A nanobody against an Aspergillus beta/gamma crystallin domain

The most distinctive residue of this site is the very last one in the target chain, an isoleucine that lies against the framework face of the nanobody. The target is a beta/gamma crystallin 'Greek key' domain-containing protein from Aspergillus, and the sequence may represent a single domain of it. All structures and binding effects here come from calculation, not experiment.

The target sequence is MVKVSQLTPLAAVLSGLASAASAQIGFCTDVNFGGTCINFPIVSDTCVDFKGGLTLLYHEVSSVIVPAGFICELYHDYGCTSSSITLLQGRWKGLFSVPNGSGSTMNFNDLTASFSCSPI

The starting nanobody is QVKLEESGGGLVQAGRSLRLSCAASEHTSSYKYLGWFRQAPGKERESVAVISSNGDTTSYADSVKGRFTISRDNAKKTLYLQMNSLKPEDTAVYYCAAFNLYPNRSYSWGQGTQVTVSS

Here is the predicted structure of the unmutated complex.
């Protein structure tokens, strides 16, 4: 079984057949989309660990771009476990004060080790 | 199991507005998301607007952004969709839903309300 930890740049825009499968989540290591940025192709409902080519993101993510049609969850530990945040579509300039789903906010800056994205 | 009931659909001329309501039989706190979906004849159901169950964040399909607004009233257990500047391509059956995604994807659907926009 081959782990999905590859880095794939967006090569070409292909029409409409599986637009959710061609969508990418963007991660940056500094706030306001600074630092080192990686765009990763979304595999729906699949947990991706920050290992291999994604190791530079381990507990370093400070800003995130979630594409249209998706909701993504970012997790503190590998395997999409432990504490997490939920990011709807949008450009998330920083993770110091993100909604926690309970009417409050939490700091998730530099805390992500794994993520998953789901088509709505 | 929560029961959802939509209302407010109807026939309306292009350029005008409608407000859809979705009443829940009980609190939807076991669901992380609430949303409006639509299905036009011969097309697959698509998401229109989503709100987190606590109301913190919203998202919209690109085709409705700037024209539609999702909102909720927790005290009344009601979800709303304000639809402005309606176009014929907005014609569809509109469904409200309470749902979870990864890891335990589940949806509770309403029965739907027809919206027809005439030119």
């Amino acid at each position: 079984m081959v782990k999905v930890s590859q880095l794939t740049p967006l090569a070409a825009v292909l029409s409409g057949l599986a637009s959710a499968a061609s969508a990418q989540i963007g991660f940056c290591t500094d706030v306001n989309f600074g630092g080192t940025c990686i765009n990763f192709p979304i595999v729906s409902d699949t947990c991706v660990d920050f290992k291999g080519g994604l190791t530079l993101l381990y507990h370093e993510v400070s800003s995130v771009i979630v594409p249209a049609g998706f909701i993504c969850e970012l997790y503190h530990d590998y395997g999409c476990t432990s504490s997490s945040i939920t990011l709807l579509q949008g450009r998330w300039k920083g993770l110091f004060s993100v909604p926690n789903g309970s009417g409050s906010t939490m700091n998730f800056n530099d805390l992500t080790a794994s993520f998953s994205c789901s088509p709505i | 199991q929560v029961k959802l009931e939509e209302s407010g659909g109807g026939l309306v001329q292009a350029g005008r507005s409608l407000r859809l309501s979705c009443a829940a039989s009980e609190h939807t706190s076991s669901y992380k998301y609430l949303g409006w979906f639509r299905q036009a004849p011969g097309k697959e159901r698509e998401s229109v607007a989503v709100i987190s169950s606590n109301g913190d964040t919203t998202s919209y399909a690109d085709s409705v952004k700037g024209r539609f607004t999702i909102s909720r009233d927790n005290a009344k257990k009601t979800l709303y969709l304000q639809m402005n500047s309606l176009k014929p391509e907005d014609t569809a059956v509109y469904y409200c839903a309470a749902f979870n995604l990864y890891p335990n994807r589940s949806y509770s659907w309403g029965q739907g309300t027809q919206v027809t926009v005439s030119s």

Numbering runs sequentially along each chain and follows no antibody scheme. At the start, that terminal isoleucine, I120, is surrounded by the binder's F37, S47, V50 and F99. CDR1 lies over the target's strand residues I71, E73 and T86, CDR2 reaches L88 and the loop containing P99 and G101, and CDR3 meets I71, D45 and the stretch from S116 to P119. Each variant is built on the best design so far, the incumbent, and compared with it.

The first variant is T57W/Y102N. The binder's T57, in CDR2, rests on target P99, while Y102, in CDR3, lies against D45 and S116 and hydrogen-bonds through its backbone to S118. This variant is predicted to bind far less strongly than the starting design. It finds no reliable pose, so there are no new contacts to read. Adding a bulky indole or removing an aromatic ring could each be responsible.

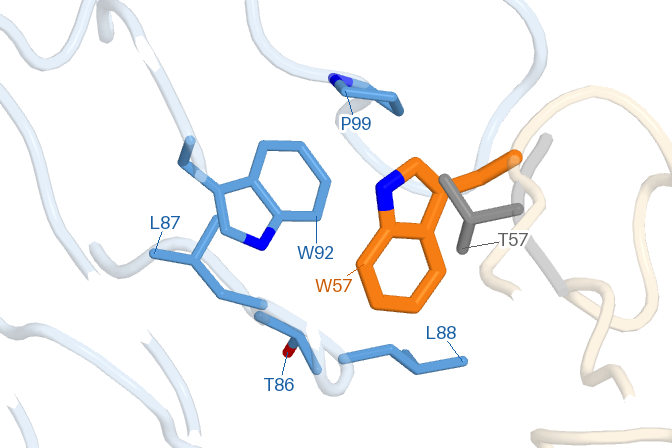
T57W near target T86, L88, W92 and P99, with the old side chain gray, the new one orange and target residues blue. These views use one predicted model apiece and draw its polar contacts as dashes; the text goes by what most predictions agree on, which may be fewer bonds.

T57L changes that same threonine on target P99, this time alone. Think of it as a predicted upgrade to binding, and it becomes the incumbent. The leucine keeps P99 and also reaches T86 and L88. A longer, nonpolar side chain probably covers this largely hydrophobic patch better than threonine can.

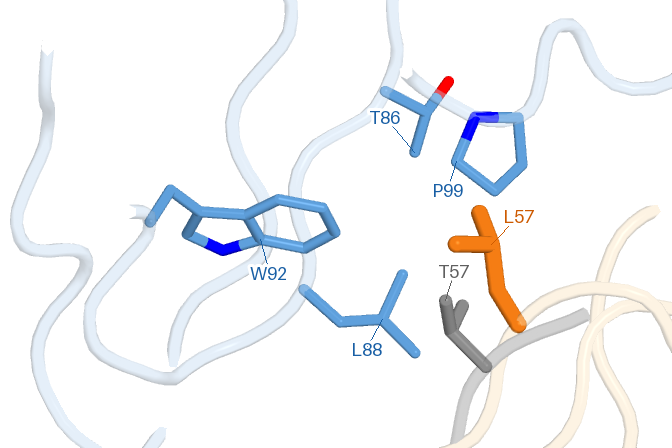
T57L with target T86, L88, W92 and P99.

In S52L/Y102F, a CDR2 serine with no steady target contact is replaced along with the tyrosine on target D45 and S116. Given this pair, the model expects improved binding, and both substitutions are carried forward. L52 touches L88, and F102 keeps the tyrosine's contacts, including the backbone bond to S118. At target G101, the binder's N54 lets go and D56 switches to a backbone-to-backbone hydrogen bond. The added nonpolar contact is a plausible cause, though this variant cannot apportion the credit.

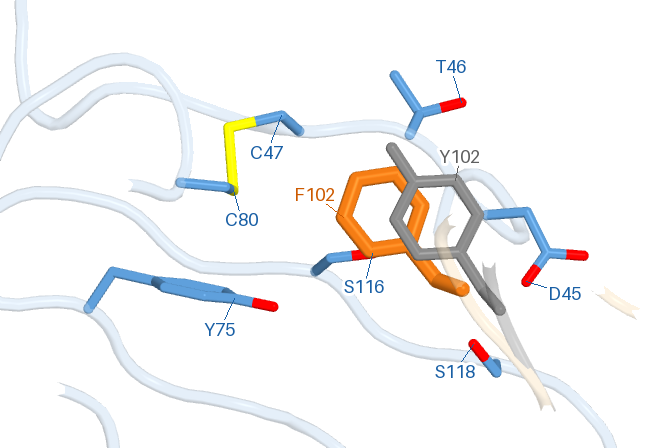
Y102F with target D45, Y75, C80, S116 and S118.

Next comes F99E, at the CDR3 phenylalanine that lies against target I120. It is predicted to hurt binding badly and is dropped. The model cannot settle on a pose. The likely reason is that a carboxylate is a poor partner for isoleucine and is costly to bury among nonpolar side chains.

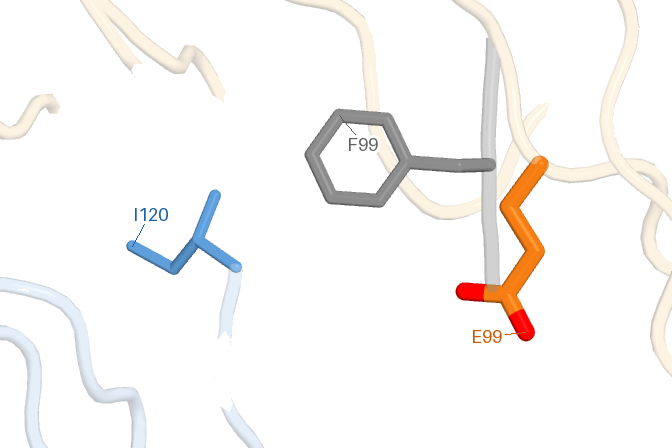
F99E beside target I120, with the variant laid onto the earlier design's pose.

F102I replaces the ring that meets target D45 and S116, at the residue whose backbone bonds to S118. In the model, this variant seems to bind far less strongly than the incumbent. Isoleucine keeps only D45. The binder's R105 also comes off P119 and D56 loses its bond to G101, although L57 picks up W92. A flat ring may be needed to span this surface and hold the backbone in position.

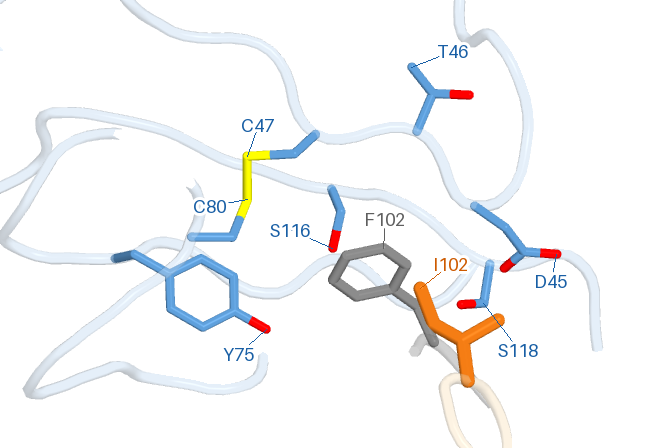
F102I with target D45, C80, S116 and S118.

F102Y returns tyrosine to that same position on target D45, S116 and S118. Think of it as neutral for predicted binding, so F102 stays. Tyrosine makes the same contacts, though the bond from binder D56 to G101 is lost. The hydroxyl appears to matter little, which points to S52L as the main source of the earlier pair's gain.

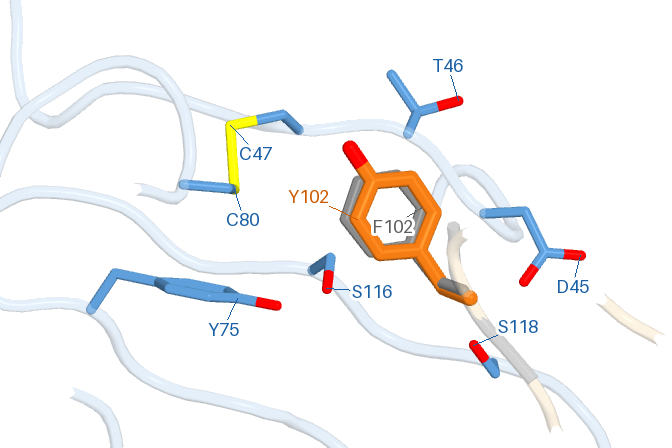
F102Y with target D45, Y75, C80, S116 and S118.

S59N alters a CDR2 serine that touches target L88. With this substitution, the model expects essentially unaltered binding, and the incumbent stands. Asparagine touches L88 too, and its amide finds no new partner, so it presumably offers nothing that serine does not.

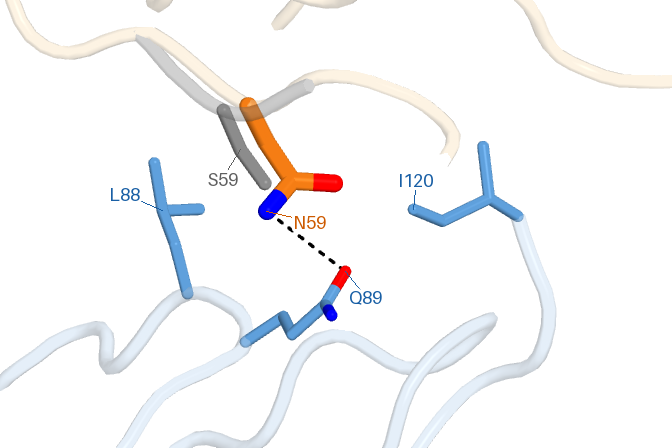
S59N with target L88, Q89 and I120.

Consider Y33H/D56N. The binder's Y33, in CDR1, covers target I71 and T86, and D56, in CDR2, has the backbone bond to G101. The pair is predicted to hurt binding and is not kept. H33 holds I71 but not T86, N56 makes no steady contact, and L52 leaves L88. New contacts from L57 to W92 and from F102 to Y75 evidently do not compensate. The smaller, more polar ring may cover the strands less well, but either substitution could contribute.

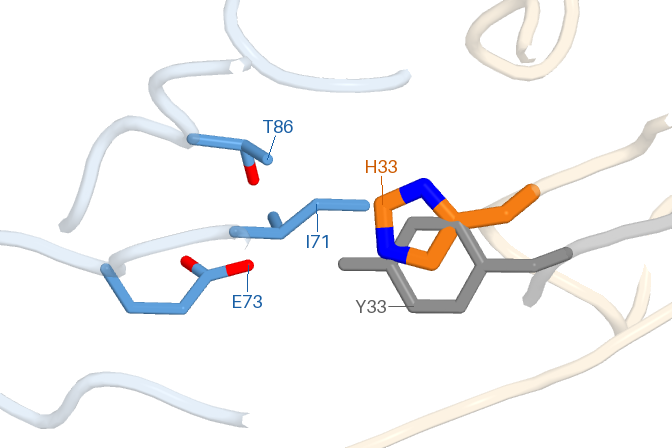
Y33H with target I71, E73 and T86.

D56N/T58I combines the same change at the residue bonded to target G101 with one at a CDR2 threonine that only grazes L88. This variant seems, by prediction, to bind about as strongly as the incumbent, which remains in place. N56 merely brushes G101, and I58 gets no more purchase on L88 than threonine did. Unless the two effects cancel, D56N costs little, making Y33H the likelier culprit in the previous variant.

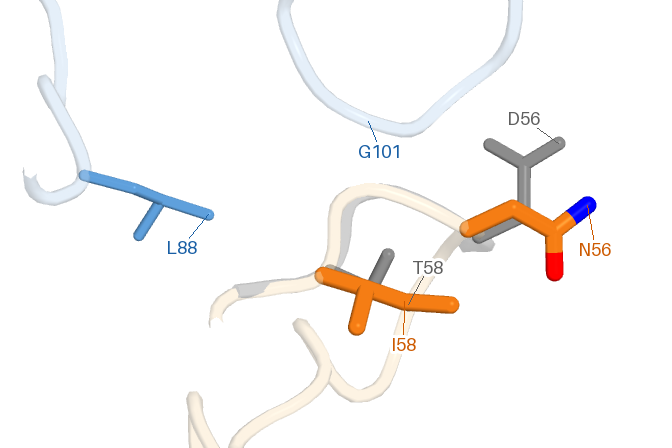
D56N/T58I with target L88 and G101.

R105F replaces a CDR3 arginine that forms a salt bridge with target D45, hydrogen-bonds to the backbone of P119 and rests against that proline. Think of this as a large predicted downgrade. Phenylalanine touches D45 but can supply neither charge nor hydrogen bond, and the binder's F37, V50 and F99 all lose I120. This suggests that the arginine, by holding P119, keeps the target's terminal residue seated.

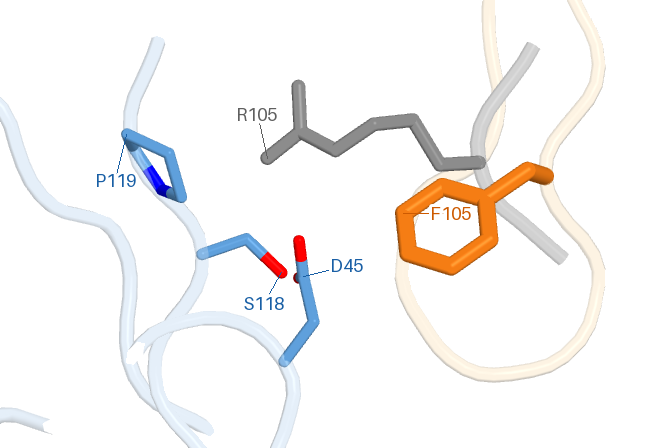
R105F with target D45, S118 and P119.

L101F enlarges the CDR3 leucine that sits on target I71 and S118. Given this change, the model expects greatly diminished binding. The phenylalanine actually touches more of the target, adding P119 and I120, but its neighbour F102 loses D45, S116 and the backbone bond to S118. The ring probably makes room for itself by displacing a more valuable part of the loop.

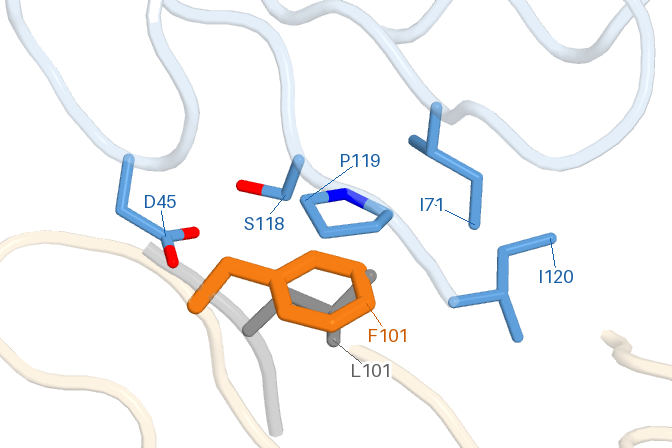
L101F with target I71, S118, P119 and I120.

Now take T58N/F102L, which changes the threonine at the fringe of target L88 and the ring on D45 and S116. It is predicted to hurt binding severely. N58 stays marginal, while L102 retains only D45 and gives up the backbone bond to S118. The binder's R105 trades its salt bridge for a hydrogen bond to S118, D56 loses its bond to G101, and L57 gains W92. The resemblance to F102I implicates the missing ring, although T58N is not tested alone.

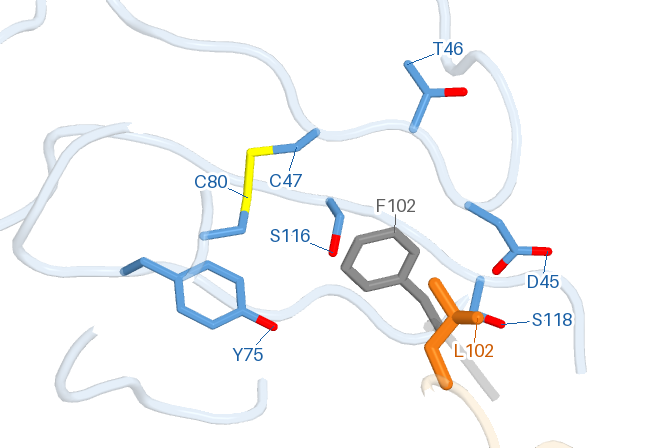
F102L with target D45, C80, S116 and S118.

S59R puts a long, charged side chain in place of the serine beside target L88. The variant seems to bind far less strongly than the incumbent in the model. Arginine keeps L88 and adds Q89, so the contacts alone do not explain the drop. Crowding, or partial burial of a charge with no acidic partner, may be the cost.

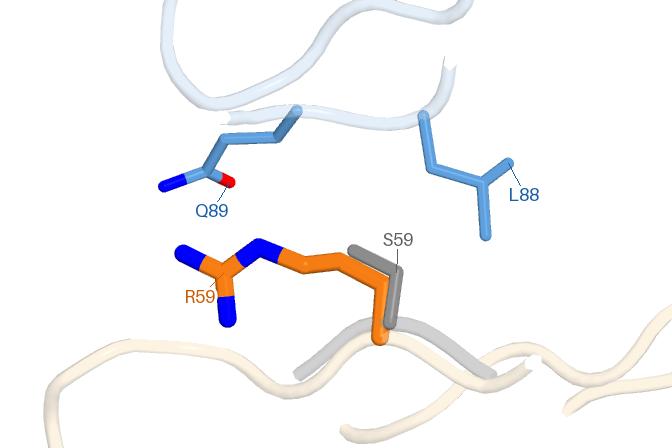
S59R with target L88 and Q89.

G55T adds a side chain to a CDR2 glycine that hardly reaches target G101. Think of it as a neutral substitution in the prediction, and it is not adopted. Threonine settles against G101, but the binder's D56 loses its backbone bond there and L52 moves from L88 to T86. It looks like an even exchange.

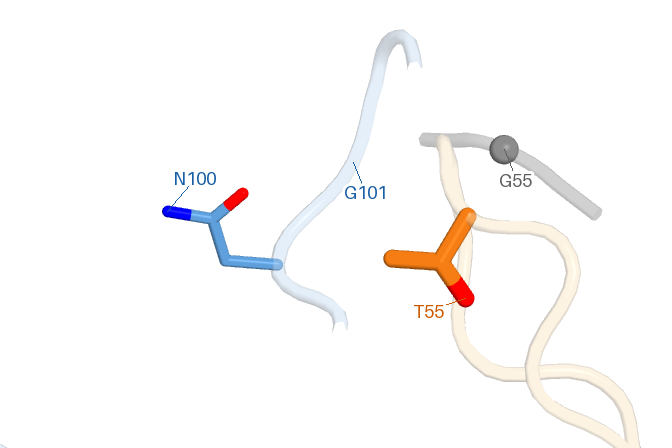
G55T with target N100 and G101.

Y33P/L101Y changes both binder residues that lie on target I71, the tyrosine that also touches T86 and the leucine that also touches S118. For this pair, the model expects sharply diminished binding. P33 has no steady contact, Y101 extends to I120, and the whole pose shifts. The binder's Y31 now meets G101 and F102 meets E73, while K32 loses its salt bridge to E73 and hydrogen bond to T86, and D56 its bond to G101. Removing one ring and crowding in another could each unseat the nanobody.

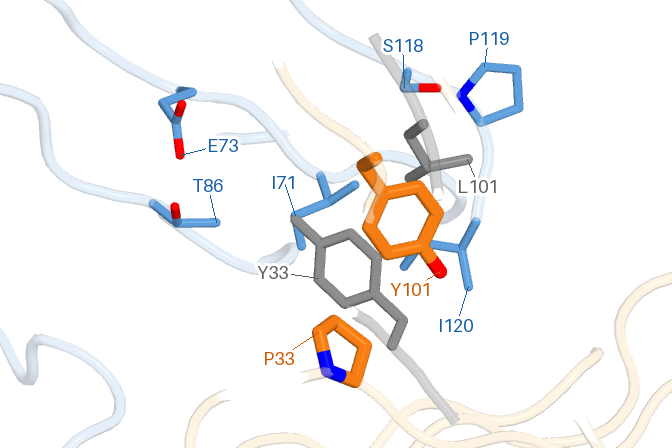
Y33P/L101Y with target I71, E73, T86, S118 and I120.

Let's turn to S59T, which adds a methyl group to the serine against target L88. It is predicted to help binding and becomes the incumbent. Threonine keeps L88, while the binder's Y33 slips off T86 and L57 off L88, so the contacts offer no clear explanation. A compact, branched side chain may fit against the leucine more snugly than serine or asparagine, without arginine's length and charge.

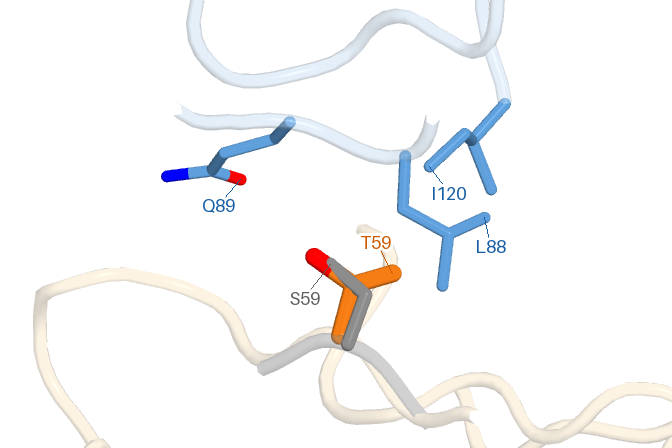
S59T with target L88, Q89 and I120.

K32L replaces the CDR1 lysine that forms a salt bridge with target E73 and both touches and hydrogen-bonds to T86. This variant is predicted to bind less strongly than the incumbent. Leucine makes no steady contact, and at target Q89 a hydrogen bond from the binder's D62 gives way to one from the backbone of Y60. This polar spot probably needs the lysine's reach and charge.

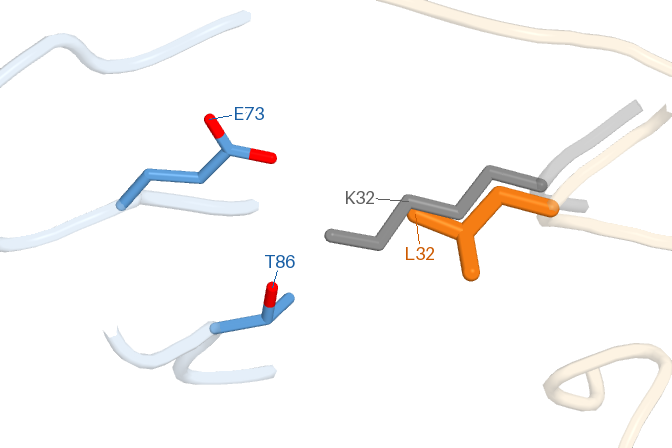
K32L with target E73 and T86.

Y33T shortens the CDR1 tyrosine, which in this incumbent rests on target I71. Think of it as a large downgrade to predicted binding. Threonine scarcely reaches I71, the binder's F102 loses its backbone bond to S118, and D62 loses Q89. CDR2 rearranges too, with N54 meeting G101 and L57 leaving it for L88 and W92. The tyrosine seems to brace the wider interface, consistent with the histidine and proline variants.

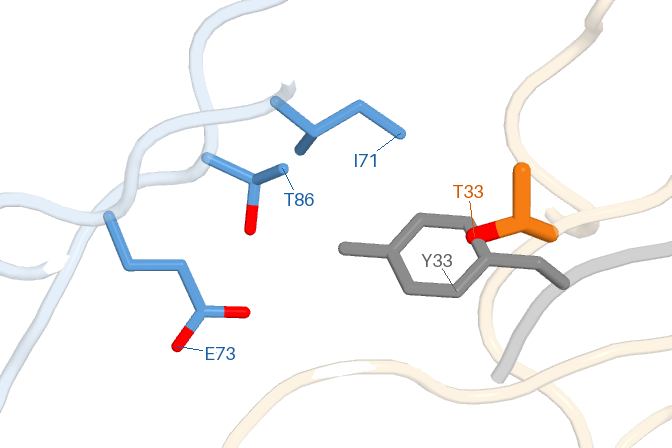
Y33T with target I71, E73 and T86.

R105D reverses the charge of the arginine that bridges target D45 and P119. Given this substitution, the model expects greatly diminished binding. The aspartate sits close to the like charge of D45, and the binder's F37, V50 and F99 again lose I120, though L101 now touches it. Repulsion probably adds to the problem inferred for R105F, that nothing holds P119 in place.

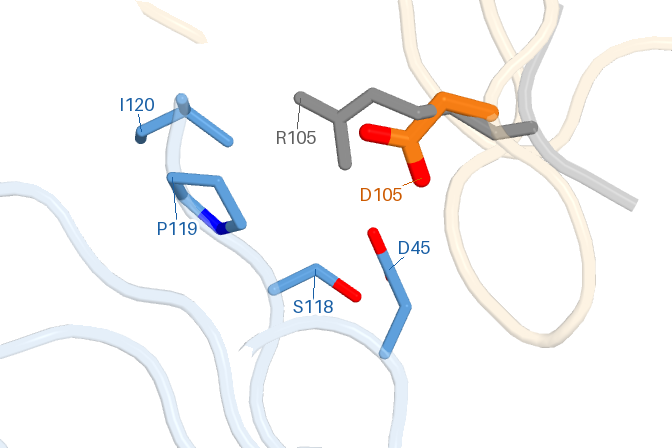
R105D with target D45, S118, P119 and I120.

The best design overall carries S52L/T57L/S59T/Y102F. It is predicted to bind far better than the start, and its interface is modelled with confidence.

Its sequence is QVKLEESGGGLVQAGRSLRLSCAASEHTSSYKYLGWFRQAPGKERESVAVILSNGDLTTYADSVKGRFTISRDNAKKTLYLQMNSLKPEDTAVYYCAAFNLFPNRSYSWGQGTQVTVSS

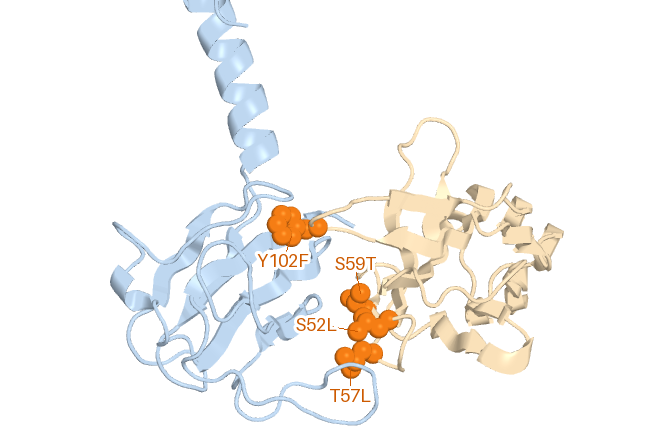
The final complex, with the target pale blue, the binder pale orange and the side chains that differ from the start as orange spheres.

For this target, the predictions favor a nonpolar cradle for I120, built from the binder's F37, V50 and F99 with S47 alongside. In CDR3 they favor arginine at 105 to link target D45 and P119, leucine at 101 on I71 and S118, and phenylalanine or tyrosine at 102, lying on D45 and S116 with its backbone bonded to S118. In CDR1 they favor tyrosine at 33 over I71 and lysine at 32 to pair with E73 and T86.

The predicted gains come from modest nonpolar additions in CDR2, with leucine at 52 and threonine at 59 against target L88, and leucine at 57 against P99 and G101. Binder positions 55, 56 and 58 appear more forgiving. The things to avoid are an acid at 99 or 105, losing the positive charge at 32 or 105, a smaller side chain at 33, a ring at 101, a nonaromatic residue at 102 and arginine at 59. Touching more of the target is no advantage in these models if it dislodges the residues that already anchor the interface.